# Nanobody mutations at the IacB interface

The target is IacB, a bacterial protein, and the binder is a nanobody (VHH) of 114 residues.

Target sequence: MAVDFVPPEVPKPYRAILLGAATNGWFEASDEERREKVLPRFRQMIDEWKGMGAKVLATLDDDLFMVGQPGAPDFTWYLIFEIPSLEALAAMIQCLRKTVDGVRLDRYIRIEARLGRPFFLLESH

Starting nanobody: QVQLVETGGGLVQPGGSLRLSCTASGFTFINSFMTWYRQAPGKQRELVAVIRSKSGETNYTDSVRGRFTISRDNTKNMVYLQMNSLKPEDTAVYYCNVLWNFSWGQGTQVTVSS

Structure prediction before any mutation:
């Protein structure tokens, strides 16, 4: 039975940050599998997200330098989207579980999502 | 551009030990996953060990678990592989790498024979 979902009363579109990490499956894969199967499917999934109305606002590989106290989670890349709905975000995350041409992305990457508003101090309306 | 230089390989008897080092430059080492791979002649390159950048959590391929230890020194921008109880099947060229990098260094040769 599907759960009925009532979105919060907040002006659309929403802003989401996706926090990403490689799983052990990524590191165990061959160079050929990573380059020729996993990354193309990852790119394809991003295109599917865009087809659901997601708009890329920013991307970050967390590989240059860290200032301050280290955080607990080992996320290493971040994607910020403008999204049209909570339903779209749920559908985007489910794409990781789809098997397409023998590839299921959640074997290789893990994504956590945070949904929110533009930061009130700098982007209020 | 990422640059990776592996050192510390050599010839060792079965049961012996070696410590490999990897010097990384061209990126901020502290925030990256660091890995060791190896490639024996005629075989595909295979994962040996992973260390996560922030937590320090480690994972190993089954054939080396309990014998090899990956570690890192963020102040020296280095990652290490301590190899104990070496076996002839550990003979290979060893490479280090980081997440998303598809270029490989020259590696360092480890040869285990009597």
């Amino acid at each position: 039975m599907a759960v009925d979902f009532v979105p919060p009363e907040v002006p659309k579109p929403y802003r989401a940050i996706l926090l990403g990490a490689a799983t052990n499956g990524w590191f165990e894969a061959s160079d050929e599998e990573r380059r020729e199967k996993v990354l193309p499917r990852f790119r394809q999934m991003i295109d599917e997200w865009k087809g659901m109305g997601a708009k890329v606002l920013a991307t970050l590989d967390d590989d240059l330098f860290m200032v301050g106290q280290p955080g607990a989670p080992d996320f290493t890349w971040y994607l910020i989207f403008e999204i049209p709905s909570l339903e779209a975000l749920a559908a985007m995350i489910q794409c990781l579980r789809k098997t397409v041409d023998g590839v299921r992305l959640d074997r290789y990457i893990r994504i956590e999502a945070r949904l929110g508003r533009p930061f009130f101090l700098l982007e209020s309306h | 551009q990422v640059q990776l230089v592996e050192t510390g390989g050599g010839l060792v008897q079965p049961g012996g030990s070696l410590r490999l080092s990897c010097t990384a430059s061209g990126f901020t080492f502290i925030n990256s996953f660091m890995t060791w791979y190896r490639q024996a002649p005629g075989k595909q390159r295979e994962l040996v060990a992973v260390i996560r950048s922030k937590s320090g959590e480690t994972n190993y391929t089954d054939s080396v678990r309990g014998r090899f230890t990956i570690s890192r020194d963020n102040t020296k921008n280095m990652v290490y592989l301590q190899m104990n109880s070496l076996k002839p099947e550990d003979t290979a060229v060893y490479y280090c790498n980081v997440l998303w990098n598809f270029s490989w260094g020259q590696g360092t040769q480890v040869t285990v024979s009597s």

Numbering is sequential along each chain and follows no antibody scheme. The site on IacB has a helical part, with the aromatic W26 and F27 near the charged D31, R34 and R35. It continues across strand residues such as T76 and W77 into loops that carry the acidic D62, D63 and D74 and the hydrophobic L64, F65 and M66.

Every structure and outcome described here is computed, and none is measured. Each candidate adds one mutation to the baseline, the best design so far, and is compared with it.

## L99F

Nanobody L99, in CDR3, rests against target W26 and F27. Replacing it with phenylalanine is predicted to destabilize the complex. The candidate has no reliable pose, so its contacts are unknown, but a rigid ring may fit poorly where leucine meets the target's aromatics. L99 stays.

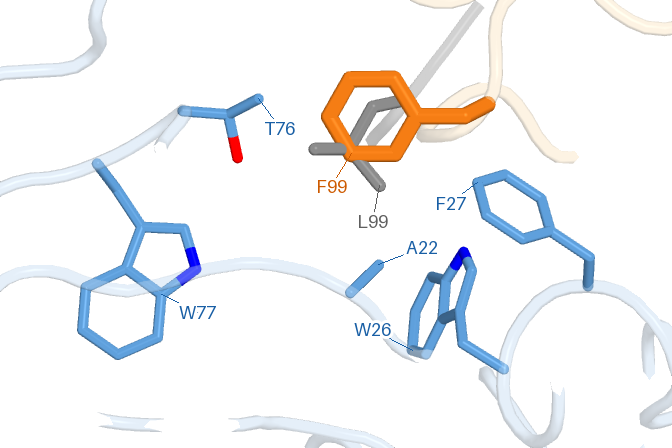
L99F near target W26, F27 and W77, with the old side chain in gray, the new one in orange and target residues in blue. Here and below, any dashes link polar atoms that lie close in one sampled model; the text goes by what most predictions agree on, which may be fewer bonds.

## R52E

In CDR2, R52 hydrogen-bonds to the backbone of target A22 and lies against D74. The charge reversal to glutamate is predicted to be neutral, and the baseline stands.

E52 loses the A22 bond and puts a negative charge near D74, while nanobody T28 loses its bond to target L64. Nanobody N31 gains contacts with target D62 and M66, and nanobody F33 reaches D74, which may offset those costs.

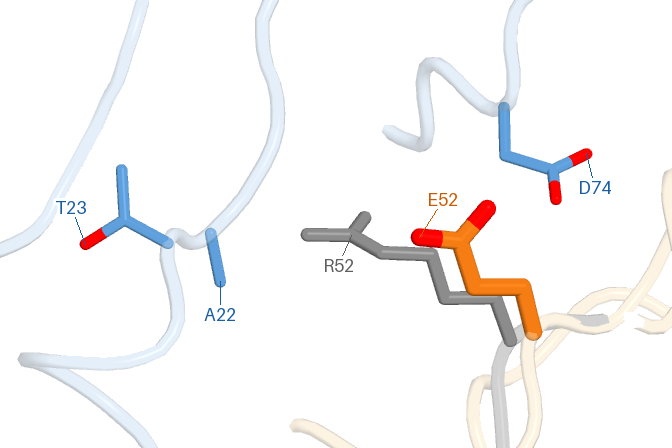
R52E with target A22, T23 and D74.

## N31S

CDR1 residue N31 touches target D63 and F65 and hydrogen-bonds to the F65 backbone. Shortening it to serine has no clear computed effect. S31 only grazes the target's D62–M66 loop and T76, while nanobody F33 picks up contact with D74. The asparagine's contacts seem dispensable here, but with no gain the baseline keeps N31.

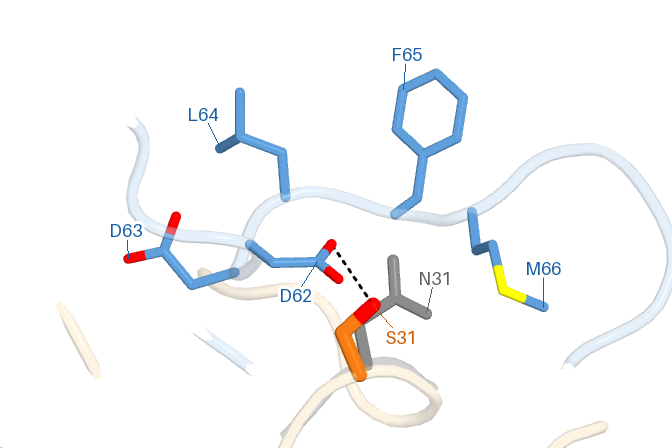
N31S beside the target loop from D62 to M66.

## F102W

F102, in CDR3, nestles among target W26, R34, R35 and L39. Tryptophan here is computed to be unfavorable and is not kept. No dependable binding arrangement emerges. Since the mutation preserves aromatic character, the likely difficulty is the size or shape of the larger ring system.

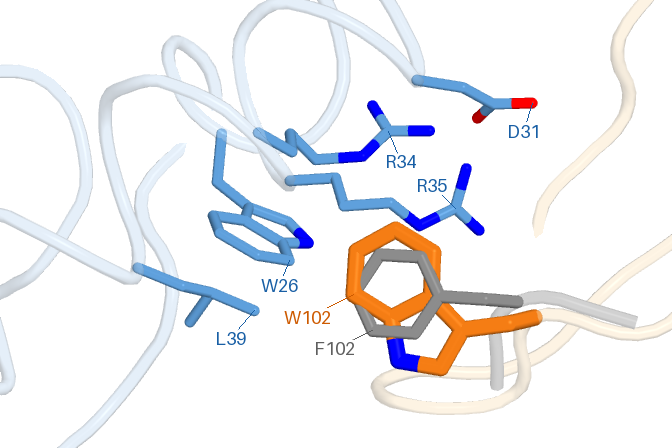
F102W among target W26, D31, R34, R35 and L39.

## F102D

This candidate swaps the same ring, with its contacts to target W26, R34, R35 and L39, for aspartate. The mutation is predicted to be deleterious, and the pose is again uncertain. Although a carboxylate could in principle pair with the arginines, it probably cannot replace the nonpolar surface that phenylalanine offers W26 and L39. F102 remains.

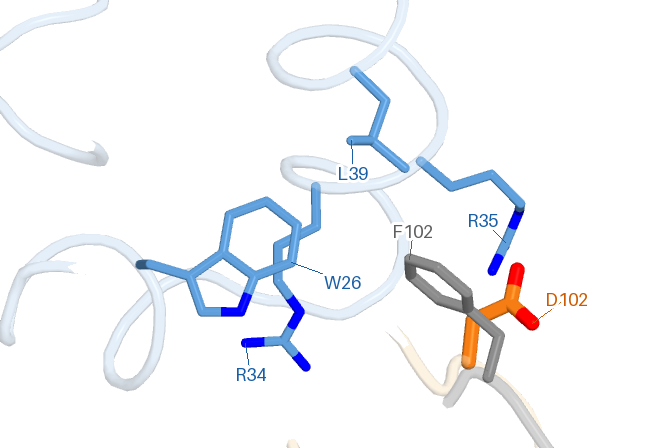
F102D with target W26, R34, R35 and L39.

## S55A

S55 in CDR2 hydrogen-bonds to target D74 through both backbone and side chain. Alanine, which lacks the hydroxyl, is predicted to destabilize the complex. The model does not settle on a trustworthy pose, but so small a change suggests that the hydroxyl helps secure CDR2 to D74. The serine is retained.

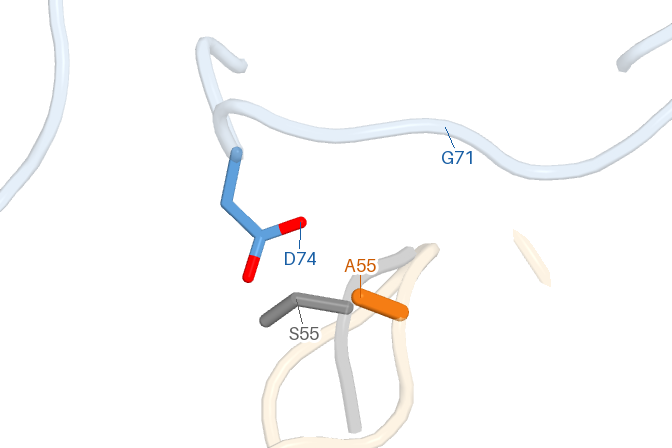
S55A near target G71 and D74.

## F102K

Here lysine replaces the phenylalanine that lies against target W26, R34, R35 and L39. The computed result is strongly unfavorable, and the candidate is dropped. Its placement is too uncertain to read, though lysine would both remove the ring and bring positive charge toward R34 and R35. Taken together, the tryptophan, aspartate and lysine results suggest a need for a nonpolar group of about phenylalanine's size.

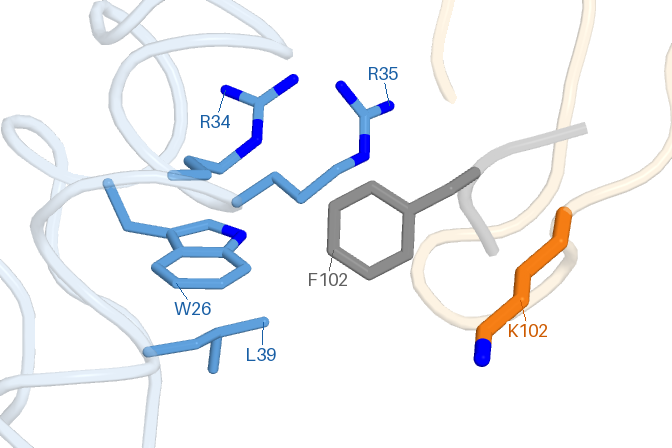
F102K with target W26, R34, R35 and L39.

## T28N

T28 in CDR1 makes a backbone-to-backbone hydrogen bond with target D63, bonds to the L64 backbone, and leans on L64 and F65. Asparagine is predicted to be deleterious, so T28 stays. There is no reliable pose to explain why. One possibility is that the more polar side chain, which lacks threonine's β-branch, suits this stretch of CDR1 less well.

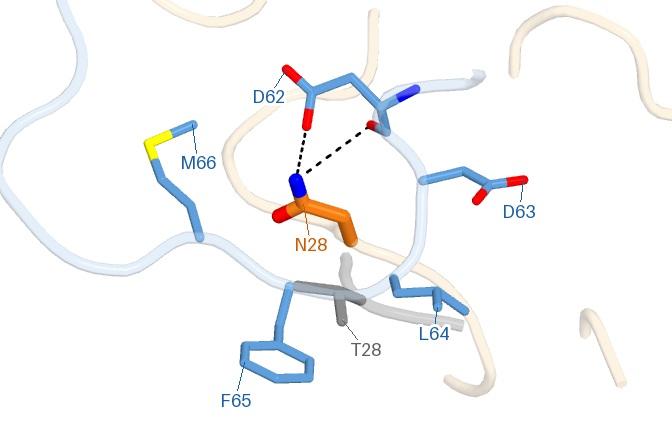
T28N beside target D62, D63, L64, F65 and M66.

## F29K

The neighboring F29 has no persistent contact with IacB. Changing it to lysine is predicted to stabilize the complex, and this candidate becomes the baseline.

K29 now lies against target F65. Nanobody T28 gives up its contacts with L64, and nanobody K54 loses its backbone bond to target D74, so the interface appears to shift. Lysine plausibly suits this loop because its hydrocarbon stem can meet F65 while its charge complements the nearby D62 and D63, although no salt bridge from K29 appears in this model.

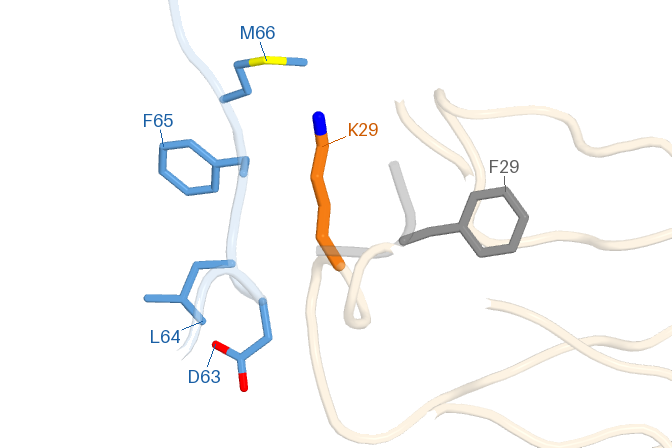
F29K near target D63, L64, F65 and M66.

## E57N

E57, in CDR2, makes no lasting contact with the target. On the F29K baseline, asparagine is predicted to be neutral. N57 is no more engaged than the glutamate, which probably explains why removing the charge matters little. The mutation is not carried forward.

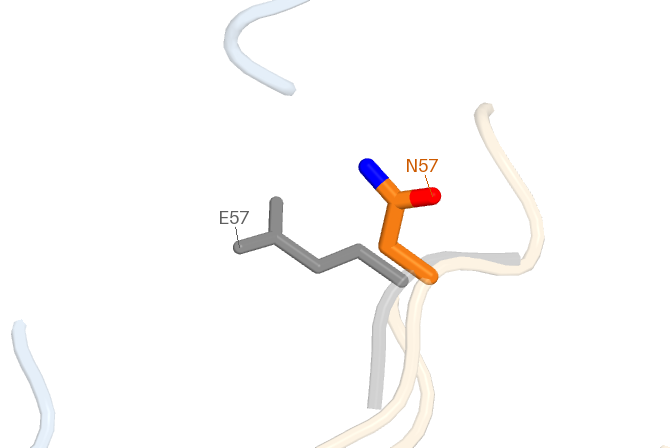
E57N, with no target residue close enough to be drawn.

## W100L

CDR3 residue W100 sits against target W26 and W77 and hydrogen-bonds to D61. Leucine is computed to be unfavorable, leaving W100 in the baseline.

L100 still touches W26 but reaches neither W77 nor D61, and nanobody F102 also loses contact with W26. Leucine has less surface and no side-chain hydrogen-bond donor, so the indole probably matters both for its own contacts and for positioning the rest of CDR3.

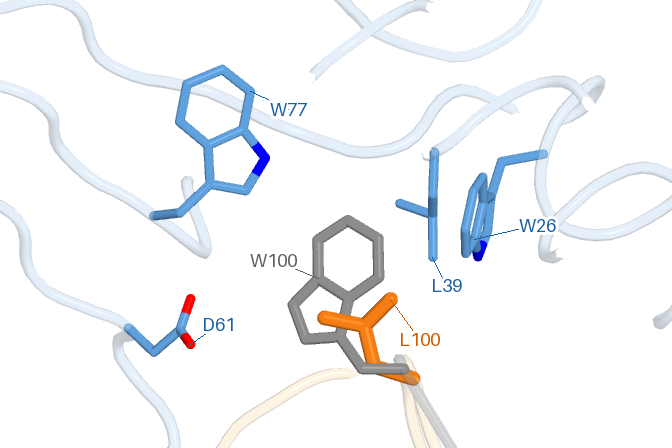
W100L with target W26, L39, D61 and W77.

## T28I

With K29 in place, T28 only brushes target F65. Isoleucine makes no appreciable difference to the prediction and is not adopted. I28 has just glancing contact with target D63 and L64, suggesting that the position is now peripheral. Isoleucine also keeps the β-branch that asparagine lacks, but the two are tested on different baselines, so shape may not be what separates them.

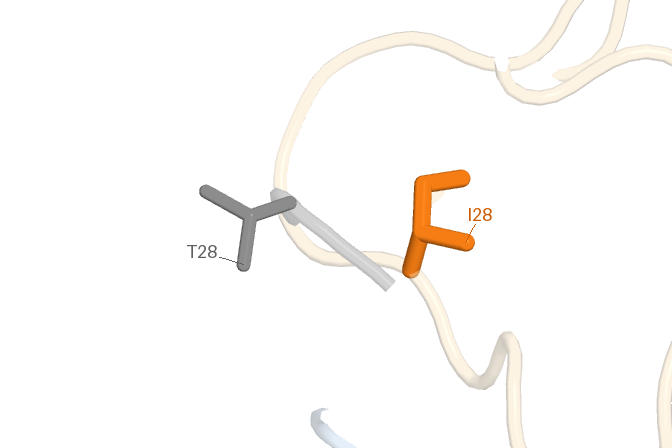
T28I, with the old binder laid onto the new pose and no target residue near enough to be drawn.

## F33D

F33 in CDR1 contacts target F27 and T76. Its replacement by aspartate is predicted to stabilize the complex by a large margin. The new baseline carries both F29K and F33D.

D33 retains contact with F27 but not T76, and the gains appear elsewhere. Nanobody R52 hydrogen-bonds to target N24 and recovers its bond to the A22 backbone, while nanobody N31 bonds to the backbone of target D62. Removing the bulky ring may let these neighbors settle against IacB, and the carboxylate may help orient R52. This single substitution cannot separate the effect of size from that of charge.

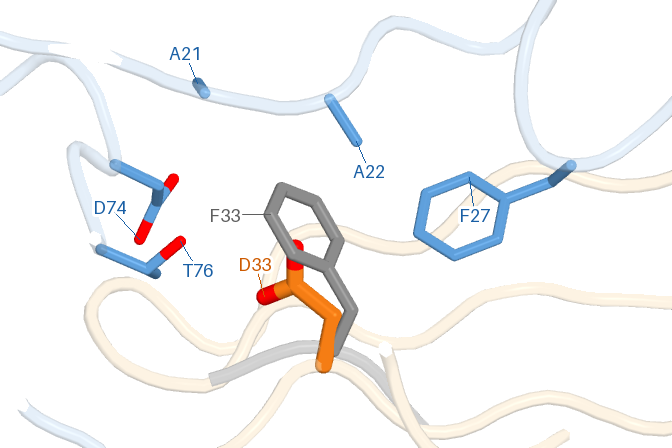
F33D among target A21, A22, F27, D74 and T76.

## K54R

In this baseline, CDR2 residue K54 forms a salt bridge with target D62, touches M66 and D74, and hydrogen-bonds with D74 and the F75 backbone. The mutation to arginine is predicted to be neutral.

R54 preserves the salt bridge and the D74 contacts but loses M66 and F75, and nanobody N31 loses its bond to D62. The shared positive charge may be what counts most. The baseline keeps lysine.

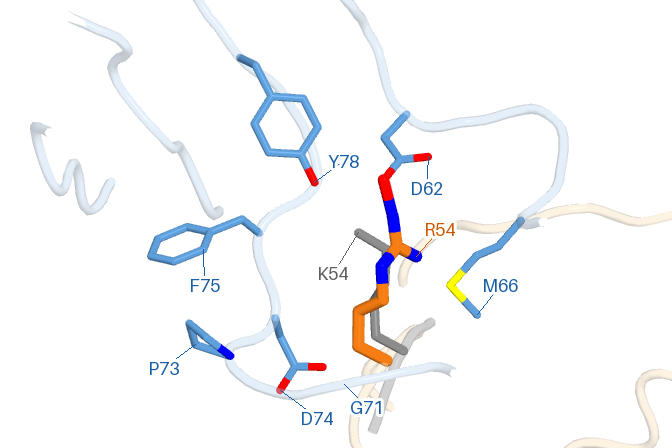
K54R with target D62, M66, D74, F75 and nearby residues.

## T28I with D33 present

On the F29K/F33D baseline, T28 makes only faint contact with target D63 and L64. The computed effect of isoleucine is again negligible. I28 has no consistent partner on IacB, so its added hydrophobic surface seems to go unused, and threonine stays.

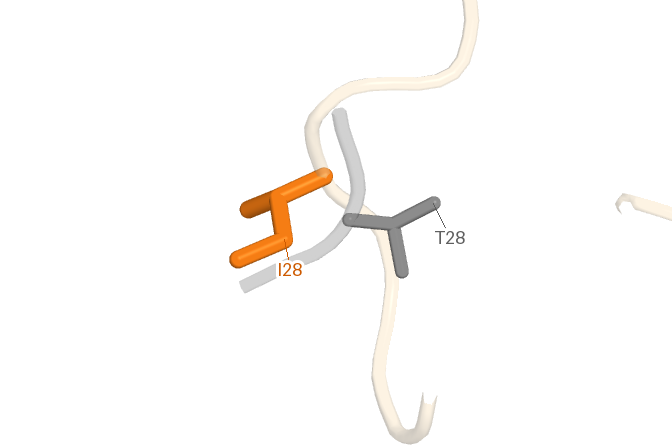
T28I on the F29K/F33D baseline, with no target residue close enough to be drawn.

## T35S

CDR1 residue T35 lies against target F27. Trimming it to serine is computed to be neither favorable nor unfavorable, and the baseline is unchanged. S35 only skims the ring. The lost methyl group probably matters little because nanobody Y37, L47, V50 and L99 also surround F27.

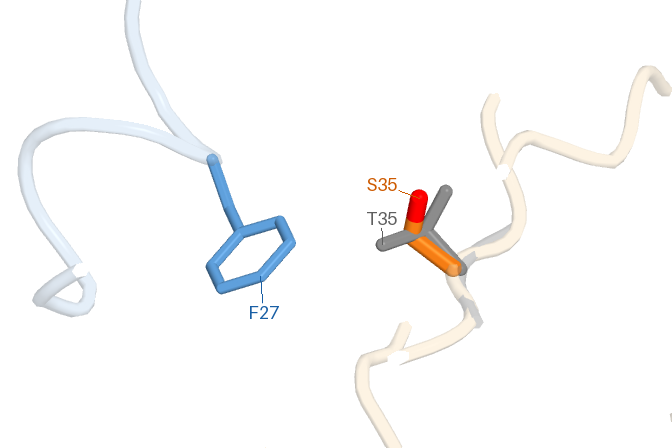
T35S beside target F27.

## I30W

I30 in CDR1 forms a backbone-to-backbone hydrogen bond with target D63. Tryptophan is predicted to be neutral here and is not retained. W30 makes the same bond and adds no contact, as expected if this position engages IacB through its main chain alone.

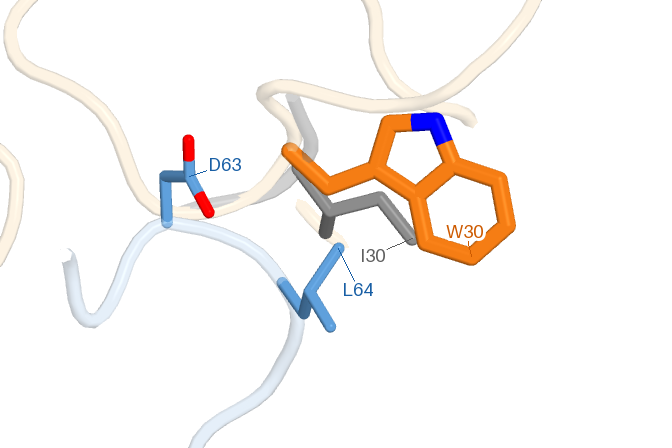
I30W near target D63 and L64.

## The final design

The best design overall carries F29K and F33D. It is predicted to be much more favorable than the starting nanobody, though confidence in its modelled interface is only moderate. In this model K29 forms a salt bridge with target D63, supporting the idea that its charge is useful.

Final nanobody: QVQLVETGGGLVQPGGSLRLSCTASGFTKINSDMTWYRQAPGKQRELVAVIRSKSGETNYTDSVRGRFTISRDNTKNMVYLQMNSLKPEDTAVYYCNVLWNFSWGQGTQVTVSS

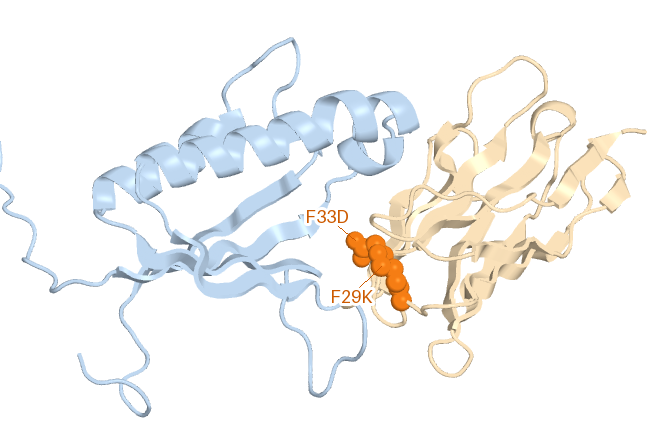
The whole final complex, with IacB in pale blue, the nanobody in pale orange and the side chains that differ from the start as orange spheres.

## What IacB wants from a binder

Around target W26, the predictions favor nonpolar CDR3 side chains of particular sizes: leucine at 99, tryptophan at 100 and phenylalanine at 102. They disfavor larger rings at 99 or 102, leucine at 100, and charge at 102, especially lysine. Framework residues Y37, R45, L47 and W104 also engage the target's helical face, including F27, D31 and R34, but their importance is untested.

Along the target's acidic loops, the predictions favor lysine at nanobody position 29 near D63 and a serine hydroxyl at 55 for D74. Either lysine or arginine at 54 can pair with D62. At 33, aspartate is strongly preferred to phenylalanine, apparently because neighboring residues then make better hydrogen bonds. That makes R52 worth keeping, since its tolerance of glutamate is seen only with F33 present.

The substitutions tried at nanobody positions 30, 31, 35 and 57 bring no predicted gain. Position 28 accepts isoleucine once K29 is present, whereas asparagine there is disfavored in the starting design.